The target was a blue (type 1) copper domain-containing protein from an Actinomycetes bacterium, possibly just one domain of it.

Target sequence: MRRNLVAIALAASLLGSLAAQPAEAAVVIKGVSTTAGFKWKPHAVSVAKGTKVVWKAVTGTHTVTAWKGRWSKSTTIRQGTSTSFIFRRIGIYRFRCLFHSTLVSGVCRGMCGRVTVG

Starting binder, a helical 90-residue minibinder: DEIEELEWILEEIFYDLLEDPGKASPASLAELARAFAAFKRGRSEVAARILERVYRREPERLRHLRPYMEEYRERRRRLRRLRAARRAAQ

Predicted starting complex, target first:
Amino acid sequence: MRRNLVAIALAASLLGSLAAQPAEAAVVIKGVSTTAGFKWKPHAVSVAKGTKVVWKAVTGTHTVTAWKGRWSKSTTIRQGTSTSFIFRRIGIYRFRCLFHSTLVSGVCRGMCGRVTVG
Amino acid sequence: DEIEELEWILEEIFYDLLEDPGKASPASLAELARAFAAFKRGRSEVAARILERVYRREPERLRHLRPYMEEYRERRRRLRRLRAARRAAQ
């Protein structure tokens, strides 16, 4: 009887511990100059809910501008500065630099990126 | 880099189809689901061939993909030119 109660209590404690997941580290996306122009590196990331994403302007001045719905952001980052966002909802979140990208019939060309939250 | 750009536009096409399949037939949707599965397994060329076949079969039902397909084809042409230039320089 006592041995079964101890095993049940330990199992319940382990299940409680598994429910308390640590926060994920921030994910960094860098705005960089390449021979093909300015790009986001990486330009696509997959993250869990609650992940903080940081955009860092390594070279040049950029915007982190939401497009194609789902979210709203438009923040200018000068060289050496950054901006962030915490993604709390599952979905596909698109961003671009207004200075170094174009939208043509809903297709982003140039400095475009995507965050997939799963 | 050009491979990354090609795969990025392919993934955009598949995500757009998930969010809005348009008027694609049930048979075409089944083929496109298999194409996306192949893409996720790293078989991007297989995925692209299936996508191109479905698009050619039902272009009007999938006309919302036309700008994406044009961009994909342009990026593929760029990649082919780069590979040819590398071979010529070797």
């Amino acid at each position: 009887m006592r041995r079964n109660l101890v095993a049940i209590a330990l199992a319940a404690s382990l299940l409680g511990s598994l429910a308390a997941q640590p926060a994920e580290a921030a994910v960094v996306i860098k705005g960089v100059s390449t021979t093909a122009g300015f790009k986001w590196k990486p330009h696509a990331v997959s993250v869990a809910k609650g992940t903080k994403v940081v955009w860092k302007a390594v070279t040049g001045t950029h915007t982190v501008t939401a497009w194609k719905g789902r979210w709203s952001k438009s923040t200018t980052i000068r060289q050496g500065t950054s901006t962030s966002f915490i993604f709390r909802r599952i979905g596909i979140y698109r961003f671009r630099c207004l200075f170094h990208s174009t939208l043509v019939s809903g297709v982003c060309r140039g400095m475009c990126g995507r965050v997939t939250v799963g | 880099d050009e491979i990354e750009e090609l795969e990025w536009i392919l993934e955009e096409i598949f995500y757009d189809l998930l969010e809005d399949p348009g008027k694609a037939s049930p048979a075409s949707l089944a083929e496109l689901a298999r194409a996306f599965a192949a893409f996720k397994r790293g078989r991007s060329e297989v995925a692209a061939r299936i996508l191109e076949r479905v698009y050619r079969r039902e272009p009007e039902r999938l006309r919302h993909l036309r700008p994406y397909m044009e961009e994909y084809r342009e990026r593929r042409r760029r990649l082919r030119r780069l590979r040819a230039a590398r071979r010529a320089a070797q």

The target's site lay mostly on strands and loops. It held the basic Lys39, Lys41, Lys68, Arg94, Arg109 and Arg114, along with His43, Ile92, Val107 and Cys112. All structures and outcomes were computed, and none was measured. Each variant was compared with the template, the best design up to that point. Mutated residues were always the binder's, and their contact partners the target's.

## Variant 1

Ile13→Met/Phe39→Val/Val46→Glu changed one residue in each of the first three helices, none in steady contact with the target. The result was a large predicted loss, with no reliable binding pose. The contacts did not explain it.

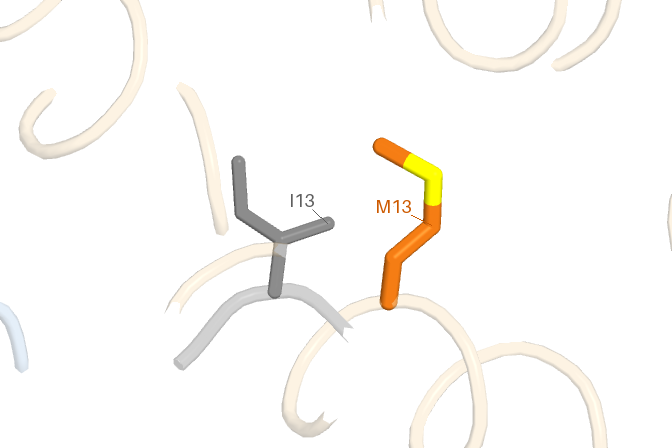
Ile13→Met, with no target residue nearby; close-ups show old side chains in gray, new ones in orange and target residues in blue. These views use one predicted model apiece and draw its polar contacts as dashes; the text counts only contacts that most of the models share.

## Variant 2

Glu4→Met/Glu12→Asp/Asp16→Thr altered helix 1, where Glu4 grazed Lys41 and His43, Glu12 formed salt bridges with Arg94 and Arg114, and Asp16 paired with Lys68. The variant ranked far worse and could not be placed confidently. Aspartate, one methylene shorter than glutamate, may have been unable to span both arginines.

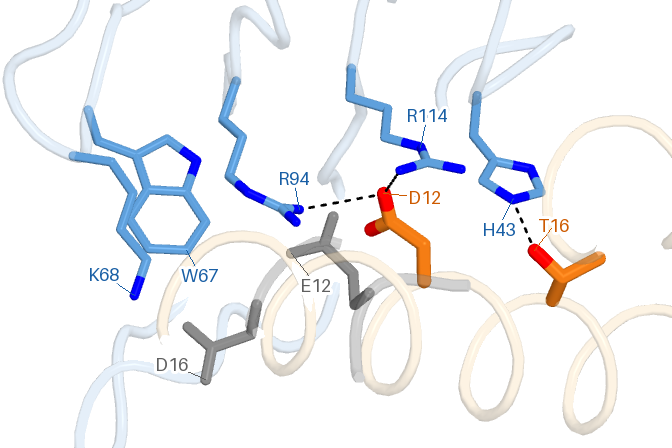
Glu12→Asp and Asp16→Thr beside the target's Lys68, Arg94 and Arg114.

## Variant 3

In Phe14→Ala/Arg56→Glu/Arg75→Gln, only Arg75 of helix 4 had touched the target, brushing Cys108. A large predicted loss followed, and docking was uncertain. Removing the Phe14 ring might have loosened the binder's own packing.

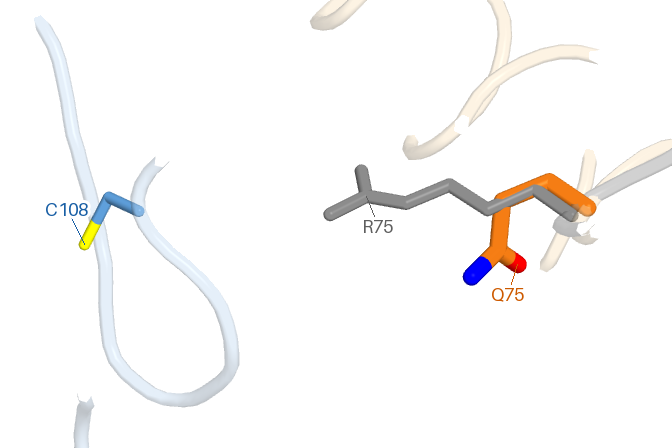
Arg75→Gln near the target's Cys108.

## Variant 4

Phe14→Ala/Val46→Glu/Pro59→Arg replaced two helical residues and a loop proline, all without steady target contacts. It ranked far worse, with no dependable pose. Phe14→Ala had now appeared in two losses, though never alone.

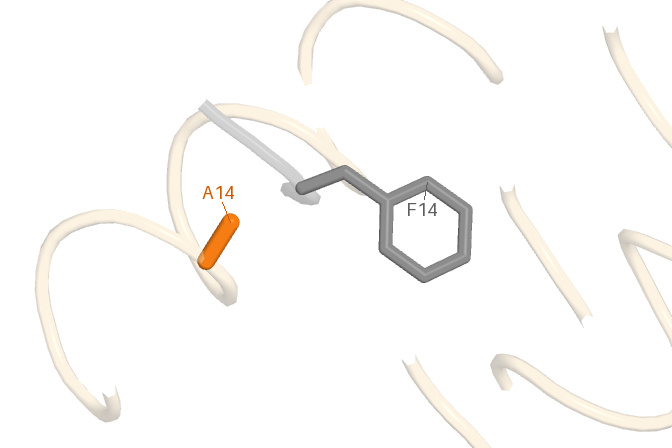
Phe14→Ala, with no target residue close enough to draw.

## Variant 5

Glu5→Arg/Glu11→Tyr/Glu71→Arg replaced the salt-bridge partners of Lys39, Arg114 and Arg109, respectively; Glu71 also lay against Val107. The predicted loss was large, and no convincing complex formed. Trading three acids for two arginines and a tyrosine probably turned attraction to this basic surface into repulsion.

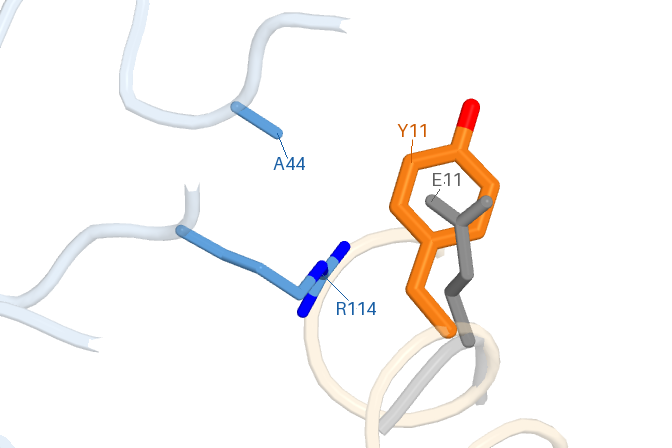
Glu11→Tyr beside the target's Ala44 and Arg114.

## Variant 6

Glu5→Ile/Glu19→Asp/Arg75→Asn changed the partner of Lys39, the glutamate bridging Arg70 and Arg94, and the light contact with Cys108. This variant ranked far worse and had no trustworthy pose. Removing one acid and shortening another may have weakened the pairing at both ends of helix 1.

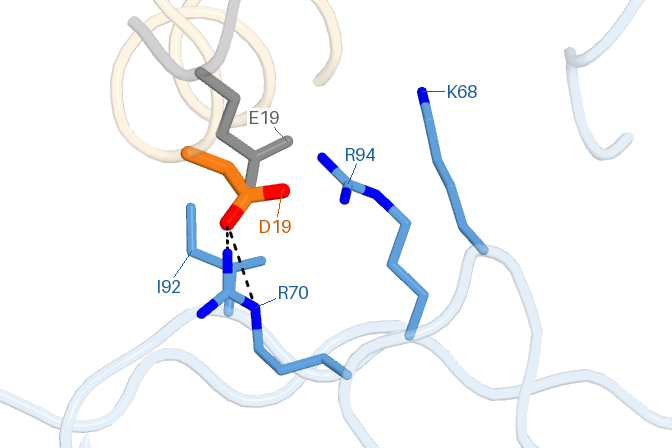
Glu19→Asp among the target's Lys68, Arg70, Ile92 and Arg94.

## Variant 7

Ile13→Met/Val46→Glu/Arg75→Gln combined two positions lacking steady contacts with the arginine that skimmed Cys108. It brought a predicted gain and became the template.

Gln75 lay against Arg109 and hydrogen-bonded to it, while Met13 and Glu46 stayed off the target. The binder's Glu5 added a salt bridge to Arg109 and a hydrogen bond to the Gly110 backbone, and its Trp8 bonded to the Cys108 backbone. Glu12 gave up some packing on Arg114. Removing a positive charge near Arg109 plausibly helped, but all three mutations had appeared in earlier losses, so context mattered.

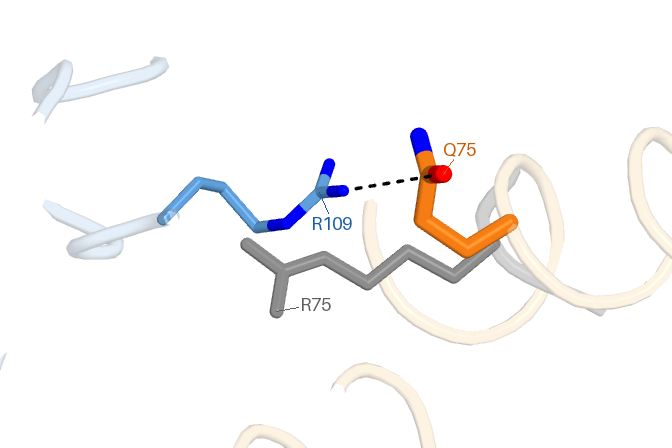
Arg75→Gln beside the target's Arg109.

## Variant 8

Glu11→Asp/Pro67→Thr/Tyr68→Phe changed the binder's contacts with Arg114, Ser105 and Val107, as well as the tyrosine's hydrogen bond to the target's Lys68. A large loss was predicted, and the pose shifted. Asp11 kept the Arg114 salt bridge without the packing. Thr67 and Phe68 made no steady contact, and the binder's Glu71 lost Val107 and Arg109. Phenylalanine lacks tyrosine's hydroxyl, which may have helped hold helix 4 down.

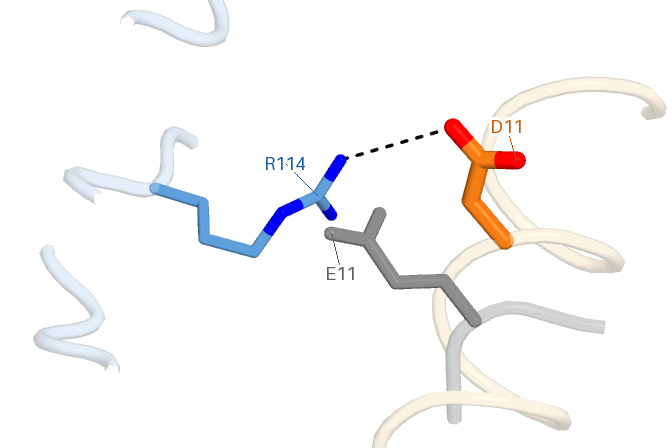
Glu11→Asp next to the target's Arg114.

## Variant 9

Glu4→Gln/Glu5→Asn/Trp8→Ser altered the start of helix 1. Glu4 grazed Lys41, Glu5 bridged Lys39 and Arg109, and Trp8 rested on His43, Cys112, Gly113 and Arg114. The variant ranked far worse, its placement unresolved. Serine likely left the indole's broad footprint empty, while the amides could form no salt bridges.

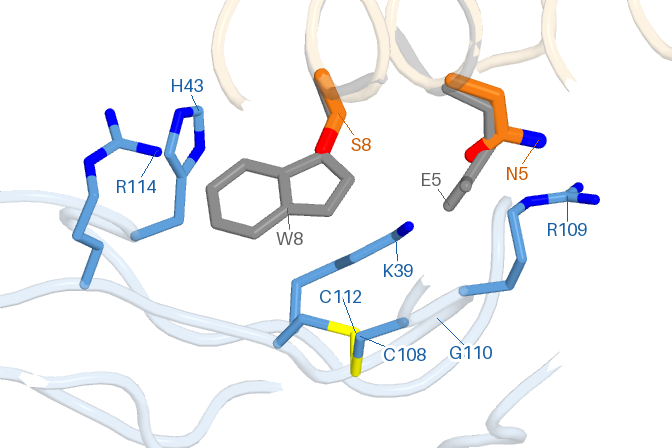
Trp8→Ser and Glu5→Asn facing the target's Lys39, His43, Arg109, Cys112 and Arg114.

## Variant 10

Glu5→Gln/Trp8→Glu/Glu12→Gln replaced the same tryptophan and the acids paired with Lys39, Arg109, Arg94 and Arg114. The outcome was a large predicted loss. Gln5 only brushed Arg109, Glu8 paired with Lys39, and Gln12 hydrogen-bonded to Arg94 and the Cys108 backbone. These new polar contacts apparently could not make up for the ring and the original salt bridges.

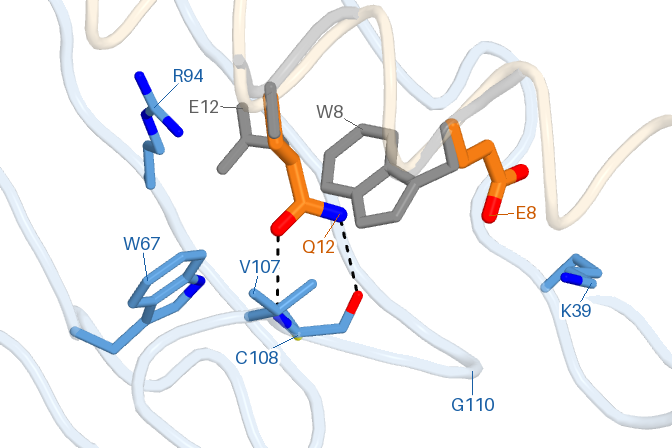
Trp8→Glu and Glu12→Gln near the target's Lys39, Arg94 and Cys108.

## Variant 11

Trp8→Phe/Ile9→Lys/Glu19→Asn changed the tryptophan, an isoleucine resting on Arg109, and the glutamate that met Arg70, Arg94 and Ile92. It ranked far worse, and no pose was credible. Phenylalanine is smaller and lacks the indole NH, presumably the donor to the Cys108 backbone. Lys9 may also have repelled Arg109.

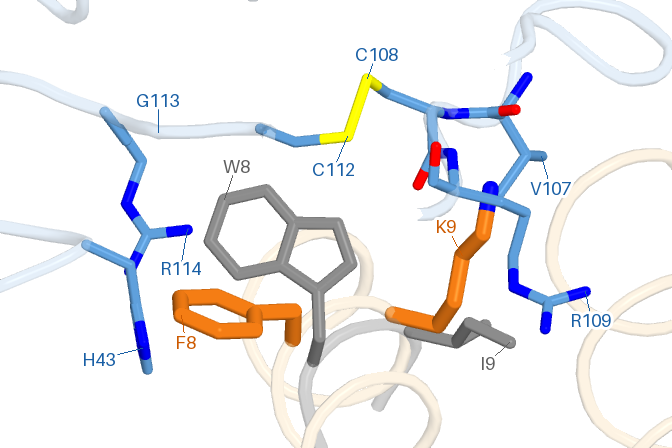
Trp8→Phe and Ile9→Lys by the target's His43, Cys108, Arg109 and Arg114.

## Variant 12

Glu19→Met/Tyr68→Gln/Gln75→Asp replaced the partners of Arg70 and Arg94, of Lys68 and Val107, and of Arg109. The predicted loss was large. Met19 kept only the Ile92 packing and Gln68 only the Val107 packing. Asp75 formed a salt bridge with Arg109, but the binder's Glu5 lost its own. Retaining nonpolar contact seemed insufficient without the polar bonds beside it.

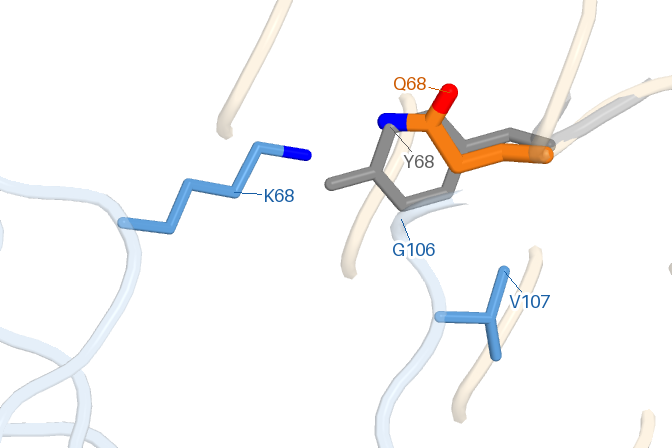
Tyr68→Gln near the target's Lys68, Gly106 and Val107.

## Variant 13

Asp16→Ala/Asp20→Asn/Arg73→Glu removed the salt bridge to Lys68 and changed two residues with no steady contacts. The variant ranked better and was carried forward as the template. Ala16 just reached Arg94, and the other two remained out of contact. The Asp16 salt bridge was evidently dispensable here. Alanine may have steadied helix 1, but the contacts did not account for the gain.

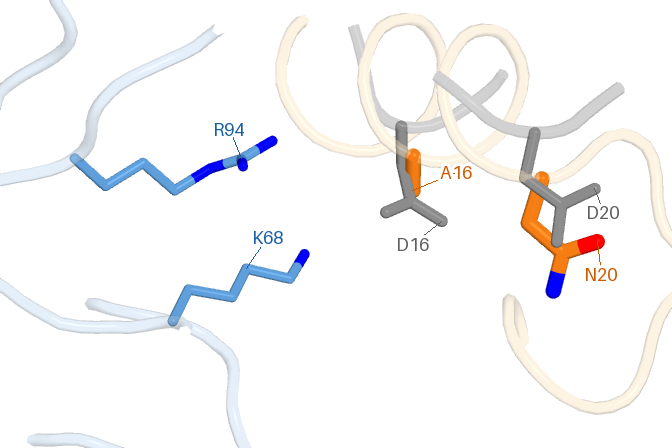
Asp16→Ala and Asp20→Asn with the target's Lys68 and Arg94.

## Variant 14

Glu4→Arg/Ala16→Pro/Gln75→Thr changed a glutamate now paired with Lys41, the alanine near Arg94, and the glutamine bonded to Arg109. A large predicted loss resulted, without a well-defined complex. Arg4 probably repelled Lys41, and proline, lacking a backbone NH, could have disrupted helix 1.

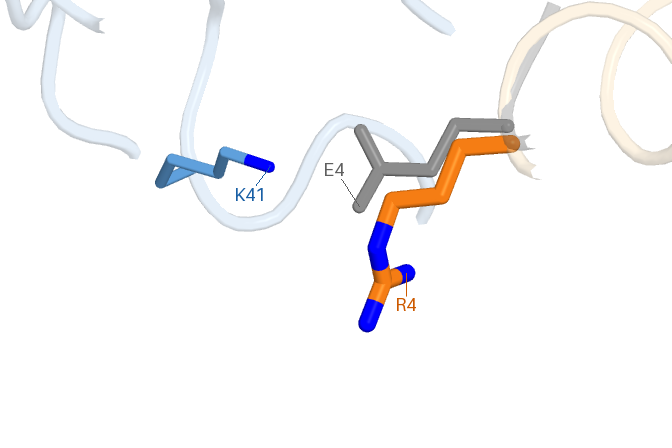
Glu4→Arg opposite the target's Lys41.

## Variant 15

Ser28→Phe/Phe39→Val/Val54→Ala altered helices 2 and 3 at positions without steady target contact. This gave a predicted gain and a new template.

The new residues also stayed off the target, but the pose shifted. The binder's Glu4 and Glu11 gained hydrogen bonds to His43, while the Glu5–Arg109 salt bridge and some packing on Arg109 and Arg114 disappeared. Repacking within the binder may have repositioned helix 1. Phe39→Val, part of the loss in variant 1, was tolerated in this setting.

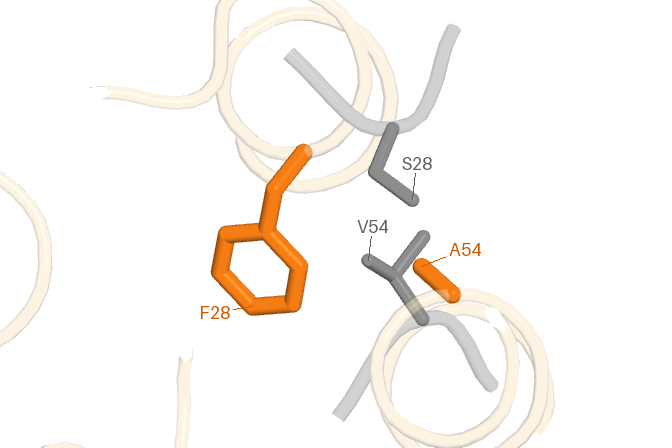
Ser28→Phe and Val54→Ala, with no target residue in range.

## Variant 16

Glu12→Asp/Met13→Ile/Gln75→Arg shortened the acid bridging Arg94 and Arg114 and restored two starting residues; Met13 had no steady contact, and Gln75 now only grazed Arg109. It ranked far worse and lacked a reliable pose. As in variant 2, Asp12 may have been too short, and Arg75 returned a positive charge to the vicinity of Arg109.

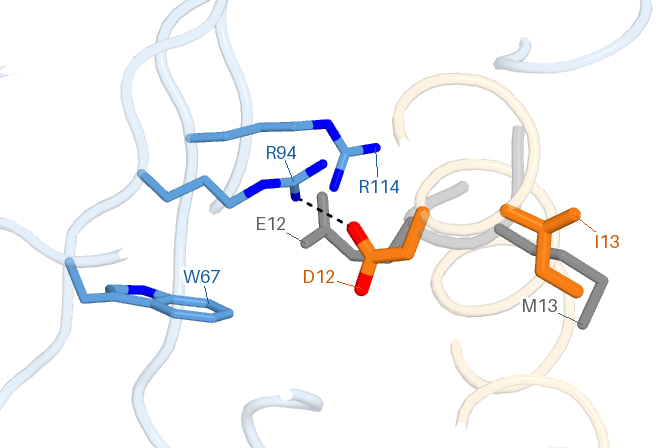
Glu12→Asp and Met13→Ile with the target's Trp67, Arg94 and Arg114.

## Variant 17

Trp8→Asp/Phe36→Ile/Arg78→Asp replaced the tryptophan lying across His43 and Cys112, a phenylalanine skimming Leu14, and an arginine close to the like-charged Arg109. The variant showed a large predicted loss and could not be docked with confidence. Losing the indole probably outweighed any relief of charge repulsion.

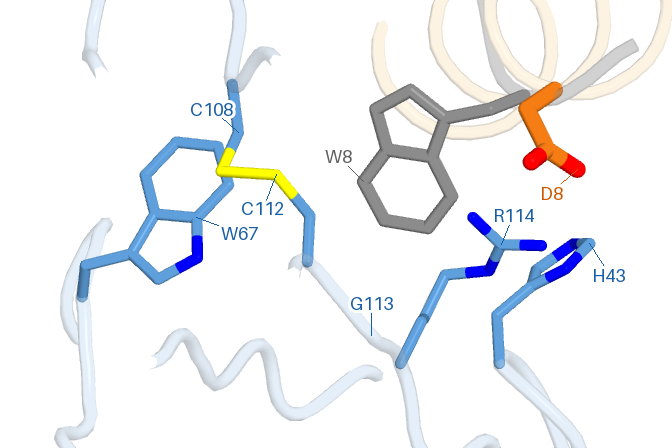
Trp8→Asp facing the target's His43, Cys108, Cys112 and Arg114.

## The resulting design

Variant 15 was the best overall, carrying the mutations of variants 7, 13 and 15. It ranked far better than the start, and its predicted interface was confident.

Final sequence: DEIEELEWILEEMFYALLENPGKASPAFLAELARAFAAVKRGRSEEAARILERAYRREPERLRHLRPYMEEYEEQRRRLRRLRAARRAAQ

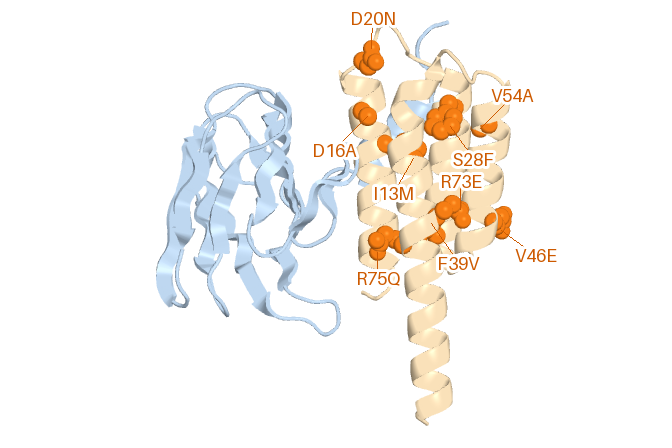
The whole final complex, with the target pale blue, the binder pale orange and side chains that differ from the start as orange spheres.

## What the predictions favored

The predictions favored an acidic helix built around a large aromatic residue. The binder's Trp8 covered the target's His43, Cys112, Gly113 and Arg114 and hydrogen-bonded to the Cys108 backbone. Every variant replacing it ranked far worse, even with phenylalanine. Around it, the binder's Asp1 and Glu4 paired with Lys41, Glu5 with Lys39, Glu11 with Arg114, Glu12 with Arg94 and Arg114, and Glu19 with Arg94. The binder's Tyr15 packed on Ile92 and Arg114, and its Phe14 on Ala11.

Helix 4 supplied a second patch, with Pro67 on the target's Ser105, Tyr68 on Val107 and bonded to Lys68, and Glu71 paired with Arg109. The better designs held a neutral glutamine at binder position 75 and needed no acid at 16.

The predictions argued against shortening or neutralizing the glutamates at 5, 11, 12 and 19, adding positive charge opposite the target's lysines and arginines, removing Phe14 or the Tyr68 hydroxyl, and placing proline within helix 1. Because mutations always came in threes, each preference was an inference. The predicted gains all kept the central contact residues and changed positions at the rim or away from the target.